The starting design was a 114-residue nanobody, modelled against a thioesterase from Burkholderiales, where it lay across several strands and their neighbouring loops.

Target sequence: MNKVAARQAFEQALNNHRPDFEAFFLARLLNLRFEYPDQHCVITFELEDFMFNPQGSLHGGIIATVMDISMGHLLNRLQGPGTTLEMKTQYVKAVRTGAIRCCGELIKLGQGISFLRSTMTDAEAEVVAFATATWKRLK

Starting nanobody: QVQLVESGGGLVQAGGSLRLSCAASGSISDFAVMGWYRQAPGKQRELVAAIIGSVYIIYADSVKGRFTLSRDNAKNTVYLQMNSLKPEDTAVYYCNVKSIGSYWGQGTQVTVSS

Here is the predicted structure of the unmutated complex.
Amino acid sequence: MNKVAARQAFEQALNNHRPDFEAFFLARLLNLRFEYPDQHCVITFELEDFMFNPQGSLHGGIIATVMDISMGHLLNRLQGPGTTLEMKTQYVKAVRTGAIRCCGELIKLGQGISFLRSTMTDAEAEVVAFATATWKRLK
Amino acid sequence: QVQLVESGGGLVQAGGSLRLSCAASGSISDFAVMGWYRQAPGKQRELVAAIIGSVYIIYADSVKGRFTLSRDNAKNTVYLQMNSLKPEDTAVYYCNVKSIGSYWGQGTQVTVSS
Repeated sequence: MNKVAARQAFEQALNNHRPDFEAFFLARLLNLRFEYPDQHCVITFELEDFMFNPQGSLHGGIIATVMDISMGHLLNRLQGPGTTLEMKTQYVKAVRTGAIRCCGELIKLGQGISFLRSTMTDAEAEVVAFATATWKRLK
Repeated sequence: QVQLVESGGGLVQAGGSLRLSCAASGSISDFAVMGWYRQAPGKQRELVAAIIGSVYIIYADSVKGRFTLSRDNAKNTVYLQMNSLKPEDTAVYYCNVKSIGSYWGQGTQVTVSS
């Protein structure tokens, strides 16, 4: 693991995080960039080796985390904060380098319960993973 | 099983336009990423444009502002509108659909003369 890069990522997150959407510690640690084109939440980030599983590819937990964030941030923008009730992830391709894009979108927006999906792709638009989830609106 | 049929290629003068279409048949996943790749002689195949999700589109830097990708969901067809064509756009263009598997069309030749 590149310890200098890991320390820099951690210190930058400590210094720049806020308890807000897009700004919370985990989002800053992973250096996630957010855009909201056409009722999507698009997250981009660059892989760092502190994100890897022991086989040296992007950890499935990080993949799921970023997909969950993409769906939750989209929902928050549309109707306010929610919480994940369930999420099912299909892992398609290991990824070890480069930029990652994750696109969250609605399946159905409800008053209290909503259904969302997320697709993660690499720099060549190859599918890394996709997920569906059920979200509950918070009061 | 997905089958892809490309059309719309041809010869055009620099500055001209072409519209490629790719009709997809068979079972296409709701999570499929659809798009176009191209391969010029002696070069590796490269991404041109892809639709991710419902309407989110990415473009290669070399074609941004000149090419427009669109999708007709009722016909399971994607279109690549290519404007302001340059000789360096000359290539075989391939339609592609990706999900768990990856499916490729046969390719259609685009030739841009100076």

Residues are numbered sequentially along each chain, not by an antibody scheme. In the binder's CDR1, Phe31 rested against target Arg117, Phe130, Ala131 and Thr132, and Val33 against Val127. CDR2 covered a patch that included target His40, Arg101, Glu105 and Thr119. CDR3 reached target Glu126 and Phe130, while the framework met the target loop at Glu124 and Ala125. All structures were computed, and the effects of mutations came from interface scores rather than experiments.

The first mutant changed binder Phe31 to Gln, removing the aromatic ring from its place beside target Arg117 and Phe130. Predicted affinity increased greatly, and this became the current lead. Gln31 still lay against both residues and added hydrogen bonds to target Thr119 and the backbone of Ser118. Contacts shifted elsewhere too, including loss of the salt bridge from binder Lys98 to target Glu126. The amide probably helped by satisfying polar groups that a phenyl ring could only cover.

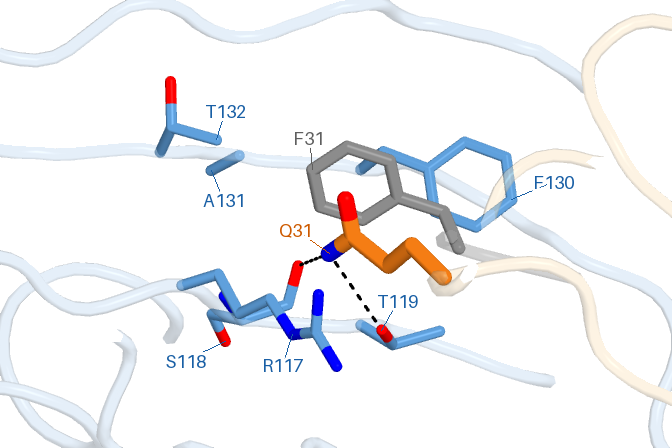
Binder Phe31 to Gln, with the old side chain gray, the new one orange, and target residues including Arg117, Ser118, Thr119 and Phe130 blue. The close-ups each come from a single predicted structure, whose polar contacts are dashed; the text counts only contacts that most of the models share.

Next, binder Gln31 to Arg was paired with Ser54 to Lys, replacing the new amide and a serine that hydrogen-bonded to target Glu105. The pair scored far below the current lead. Arg31 only grazed target Arg117, and Lys54 left Glu105 for target His40. Lost hydrogen bonds and added positive charge near Arg117 may both have mattered, but neither mutation was tested alone.

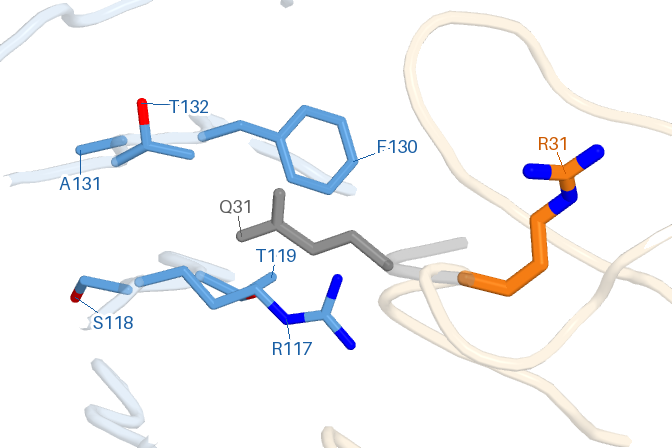
Binder Gln31 to Arg, beside target Arg117, Ser118, Thr119 and Phe130.

Binder Ser99 to Ala altered a CDR3 residue that only brushed target Val92 and Phe130. Predicted affinity was essentially unchanged, and the serine stayed. Alanine made the same faint contacts, suggesting that the hydroxyl contributed little.

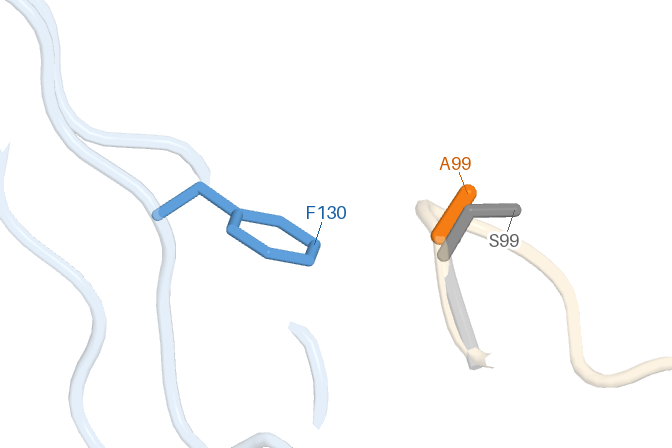
Binder Ser99 to Ala, near target Phe130.

In the binder's CDR2, Ala50 to Gly came with Ile52 to Met. Ala50 had been just within reach of target Ala125, and Ile52 had sat on Thr119 and Thr121. This mutant was far inferior by the score. It could not be placed reliably on the target, so there were no new contacts to interpret. Both replacements are more flexible and might have loosened CDR2, but that remained a guess.

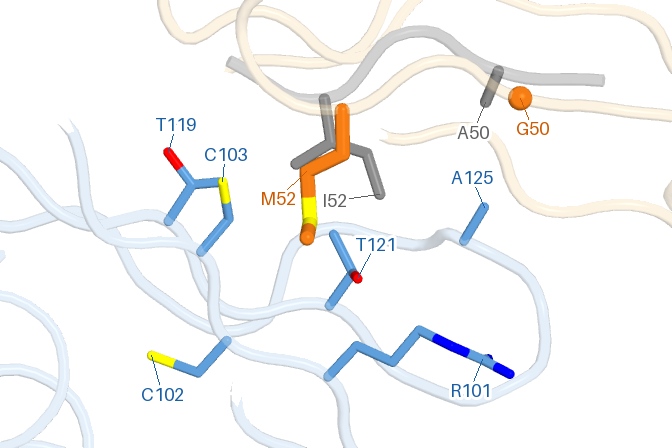
Binder Ile52 to Met and Ala50 to Gly, with target Cys103, Thr119, Thr121 and Ala125.

Another mutant combined binder Ala32 to Val with Lys98 to Gln. Ala32 had no consistent partner, while Lys98 lay along target Ala125, Glu126 and Val127. Predicted affinity was higher, and both mutations entered the current lead. Val32 nestled against target Thr119, Val127 and Phe130, and Gln98 hydrogen-bonded to the backbone of Ala125 and Val127. Binder Ile100 regained target Phe130, although Gln31 lost its hydrogen bonds and its contact with target Arg117. Better nonpolar filling and the new backbone bonds plausibly outweighed those losses, with each mutation's share unknown.

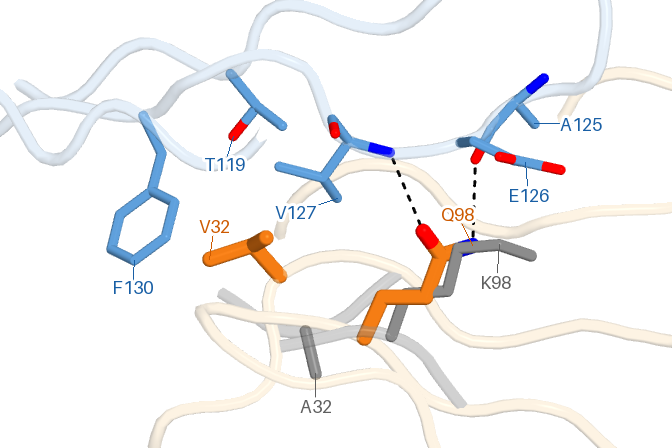
Binder Lys98 to Gln and Ala32 to Val, among target Thr119, Ala125, Glu126, Val127 and Phe130.

Binder Gly53 to Tyr put a large ring where the chain had passed lightly by target Glu105 and Arg117. Predicted affinity decreased sharply. Tyr53 leaned on Arg117, but its neighbour Ser54 lost its hydrogen bonds to Glu105. The bulk probably pushed this turn out of position, or the turn needed a backbone shape that suits glycine.

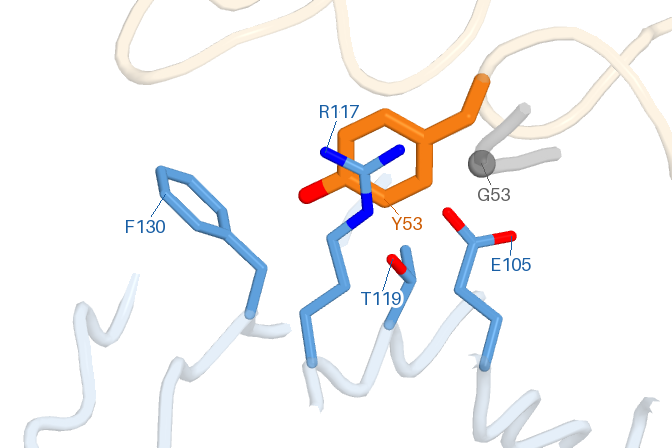
Binder Gly53 to Tyr, near target Glu105, Arg117, Thr119 and Phe130.

Binder Ile58 to Val shortened a side chain resting on target Arg101. The mutant scored about level with the current lead and was not kept. Valine still reached Arg101, so the extra carbon seemed dispensable.

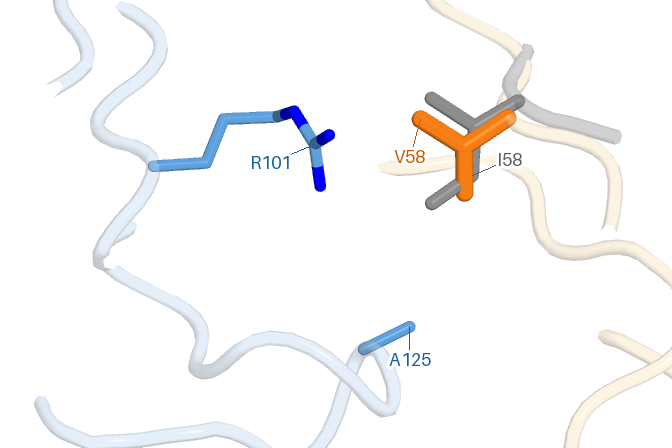
Binder Ile58 to Val, with target Arg101 and Ala125.

Binder Tyr56 to Val removed a ring that spanned target Pro37, Val42 and Cys103. This change was expected to reduce affinity. Val56 kept Val42 and Cys103 and picked up target His40, as did binder Ser54 and Val55, but it no longer reached Pro37. A small branched residue apparently could not replace the ring's broad coverage.

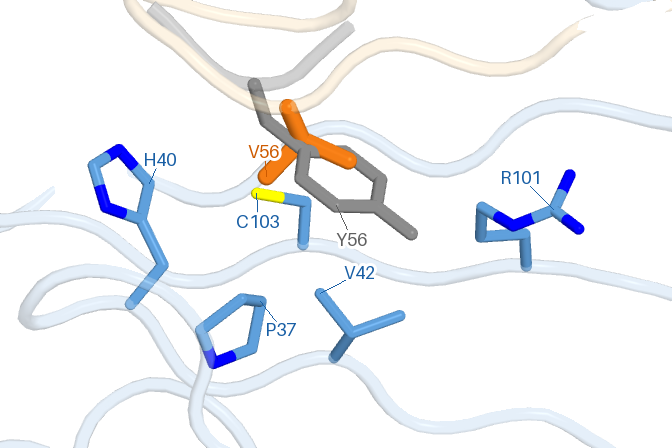
Binder Tyr56 to Val, beside target Pro37, His40, Val42 and Cys103.

Back in CDR1, binder Val33 to Ala trimmed the side chain that met target Val127. It scored below the current lead. Ala33 scarcely reached Val127, and binder Ile100 lost contact with target Gln90 and Phe130. The valine likely supplied useful hydrophobic contact and may also have helped seat CDR3.

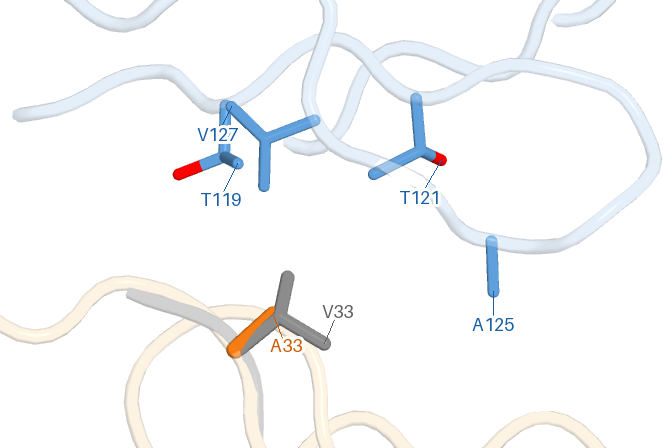
Binder Val33 to Ala, with target Thr119, Thr121, Ala125 and Val127.

Binder Ser54 to Ala changed a residue that hydrogen-bonded to target Glu105 through both its hydroxyl and its backbone. Predicted affinity held about steady, and the current lead stood. Only the backbone bond remained. The hydroxyl's bond was apparently worth little, perhaps because water could serve the glutamate equally well.

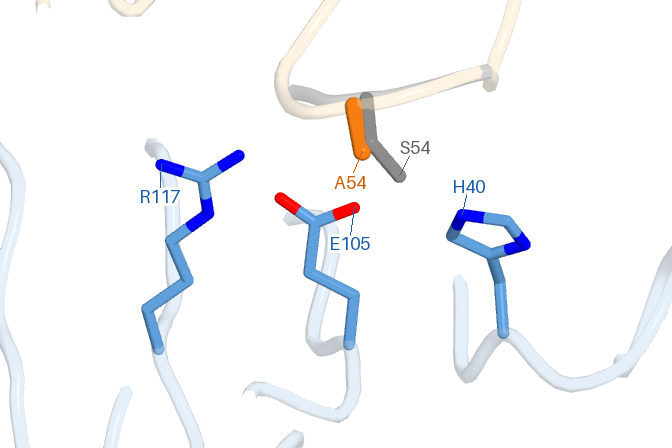
Binder Ser54 to Ala, near target His40, Glu105 and Arg117.

One position along, binder Val55 to Ser replaced a nonpolar side chain in marginal contact with target His40. The mutant was superior by the score and became the current lead. Ser55 formed a hydrogen bond to His40, and a small hydroxyl probably suited the polar imidazole ring better than valine's methyl groups had.

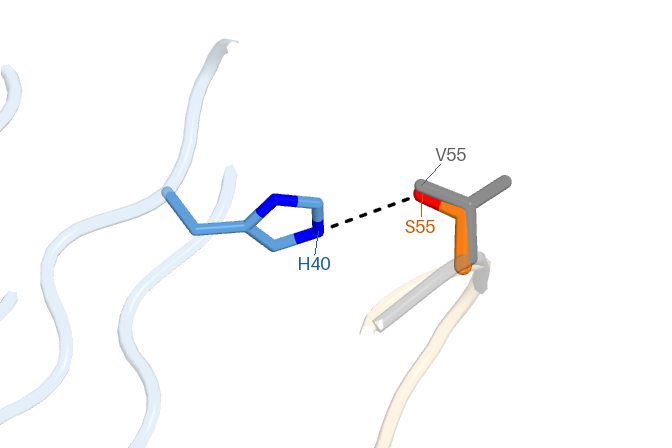
Binder Val55 to Ser, beside target His40.

Binder Val33 to Gly and Tyr56 to Ala were then made together. Val33 had touched target Val127, and Tyr56 had covered Pro37, His40, Val42 and Cys103. Predicted affinity was much lower. Gly33 had no stable contact, and Ala56 kept only Pro37 and His40. The whole nanobody shifted, with framework Tyr37 and Leu47 losing contacts to target Glu124. Shrinking both side chains seemed to remove supports that held the binder in place.

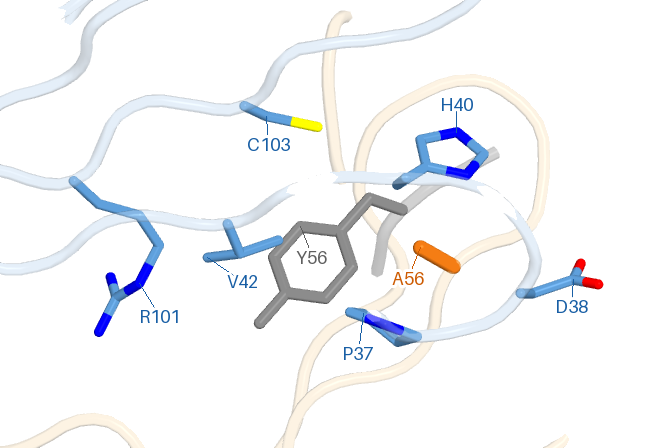
Binder Tyr56 to Ala, among target Pro37, His40, Val42 and Cys103.

Binder Ile100 to Leu moved the branch point of a side chain lying on target Gln90 and Phe130. The two designs were comparable by the score, so isoleucine was retained. Leucine kept the same partners, suggesting that exact shape mattered little here.

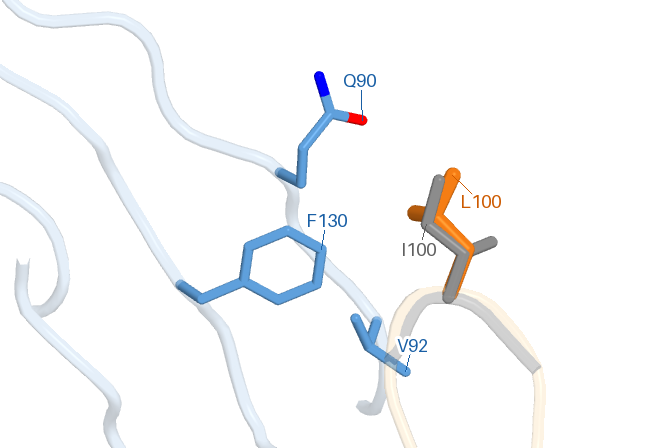
Binder Ile100 to Leu, with target Gln90, Val92 and Phe130.

The next mutant joined binder Val33 to Ser with Ser54 to Glu, altering the partners of target Val127 and Glu105, respectively. It scored far below the current lead. Glu54 kept the backbone bond to Glu105 and made a salt bridge with target Arg117, while Ser33 hardly met Val127. Weaker hydrophobic contact at position 33 would fit the earlier alanine result, although placing a carboxylate near Glu105 might also have been costly.

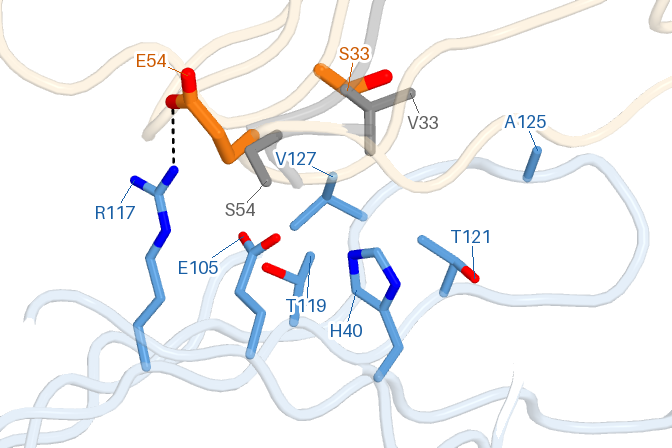
Binder Ser54 to Glu and Val33 to Ser, with target Glu105, Arg117 and Val127.

Binder Tyr56 to Ala was also tried alone, taking the ring away from target Pro37, His40, Val42 and Cys103. Predicted affinity decreased. Alanine made only glancing contact with His40 and Cys103, again pointing to a need for a broad side chain. The drop was smaller than when Val33 to Gly accompanied it, implying that the glycine had added to that earlier loss.

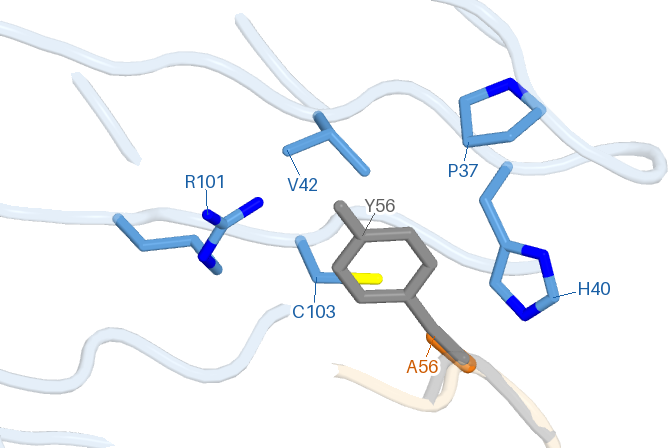
Binder Tyr56 to Ala, beside target Pro37, His40, Val42, Arg101 and Cys103.

Binder Ile52 to Phe and Gly53 to Ala enlarged adjacent residues. Ile52 had rested on target Thr119 and Thr121, and Gly53 had skimmed Glu105, Arg117 and Thr119. Together they were expected to reduce affinity substantially. Phe52 kept the threonines and added target Cys103, while Ala53 made little contact. The hydrogen bond to target His40 passed from binder Ser55 to Ser54. These contacts did not explain so large a drop, though crowding of the turn was one possibility.

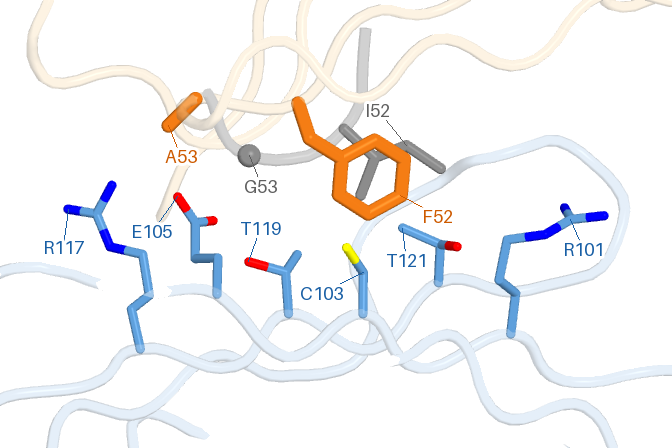
Binder Ile52 to Phe and Gly53 to Ala, near target Cys103, Glu105, Arg117, Thr119 and Thr121.

Binder Ile58 to Leu revisited the contact with target Arg101. There was no appreciable change in predicted affinity, and the mutation was left behind. Leucine lay against Arg101 as isoleucine and valine had, so this position seemed to accept several aliphatic shapes.

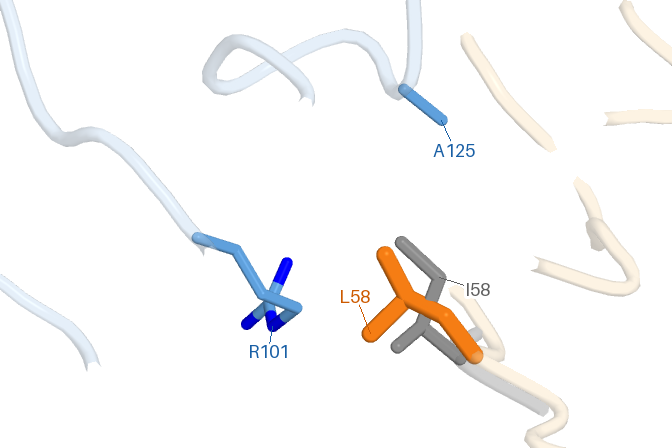
Binder Ile58 to Leu, beside target Arg101 and Ala125.

Binder Val32 to Thr and Val33 to Gln made neighbouring CDR1 residues polar. Both valines had touched target Val127, and Val32 also met Thr119 and Phe130. By the score, the mutant was far inferior to the current lead. Thr32 held no lasting contact, and Gln33 exchanged Val127 for a hydrogen bond to the backbone of target Ala125. That bond probably could not repay the hydrophobic contact lost across the pair.

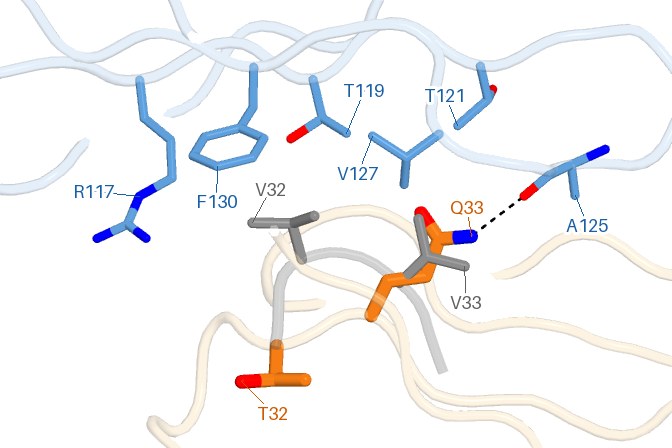
Binder Val33 to Gln and Val32 to Thr, among target Thr119, Ala125, Val127 and Phe130.

The best design overall carried Phe31 to Gln, Ala32 to Val, Val55 to Ser and Lys98 to Gln. Its predicted affinity was far higher than that of the starting nanobody, and its interface was modelled with confidence.

Final nanobody: QVQLVESGGGLVQAGGSLRLSCAASGSISDQVVMGWYRQAPGKQRELVAAIIGSSYIIYADSVKGRFTLSRDNAKNTVYLQMNSLKPEDTAVYYCNVQSIGSYWGQGTQVTVSS

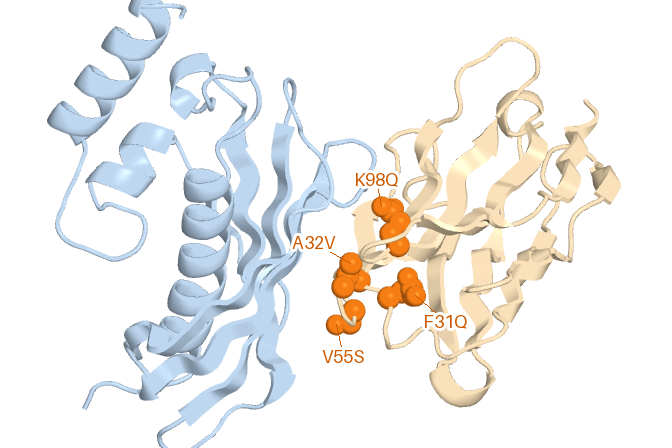
The whole final complex, with the target pale blue, the binder pale orange, and side chains that differ from the start as orange spheres.

Taken together, the predictions favored a binder with compact hydrophobic side chains over target Thr119, Thr121, Val127 and Phe130, supplied here by Val32, Val33 and Ile52. They also favored a broad ring at binder position 56, covering target Pro37, His40, Val42 and Cys103. The evidence was most direct for Val33 and Tyr56, where single mutations to smaller residues lowered predicted affinity.

Around that core, the predictions favored neutral hydrogen-bonding groups: binder Ser55 for target His40, the backbone at binder position 54 for target Glu105, and binder Gln98, introduced alongside Val32, for the target backbone at Ala125 and Val127. Framework Tyr37 and Leu47 held the same target loop at Glu124 but were never varied. Glutamine was preferred to phenylalanine at binder position 31, although its early hydrogen bonds did not persist in the final model. Binder positions 58, 99 and 100 tolerated the conservative changes tried.

The changes to avoid, by these predictions, were shrinking binder Val33 or Tyr56, making the CDR1 valines polar, adding bulk at the turn around Gly53, and introducing positive charges at positions 31 and 54 together. A new salt bridge or hydrogen bond did not rescue predicted affinity in mutants that gave up the hydrophobic contact with target Val127.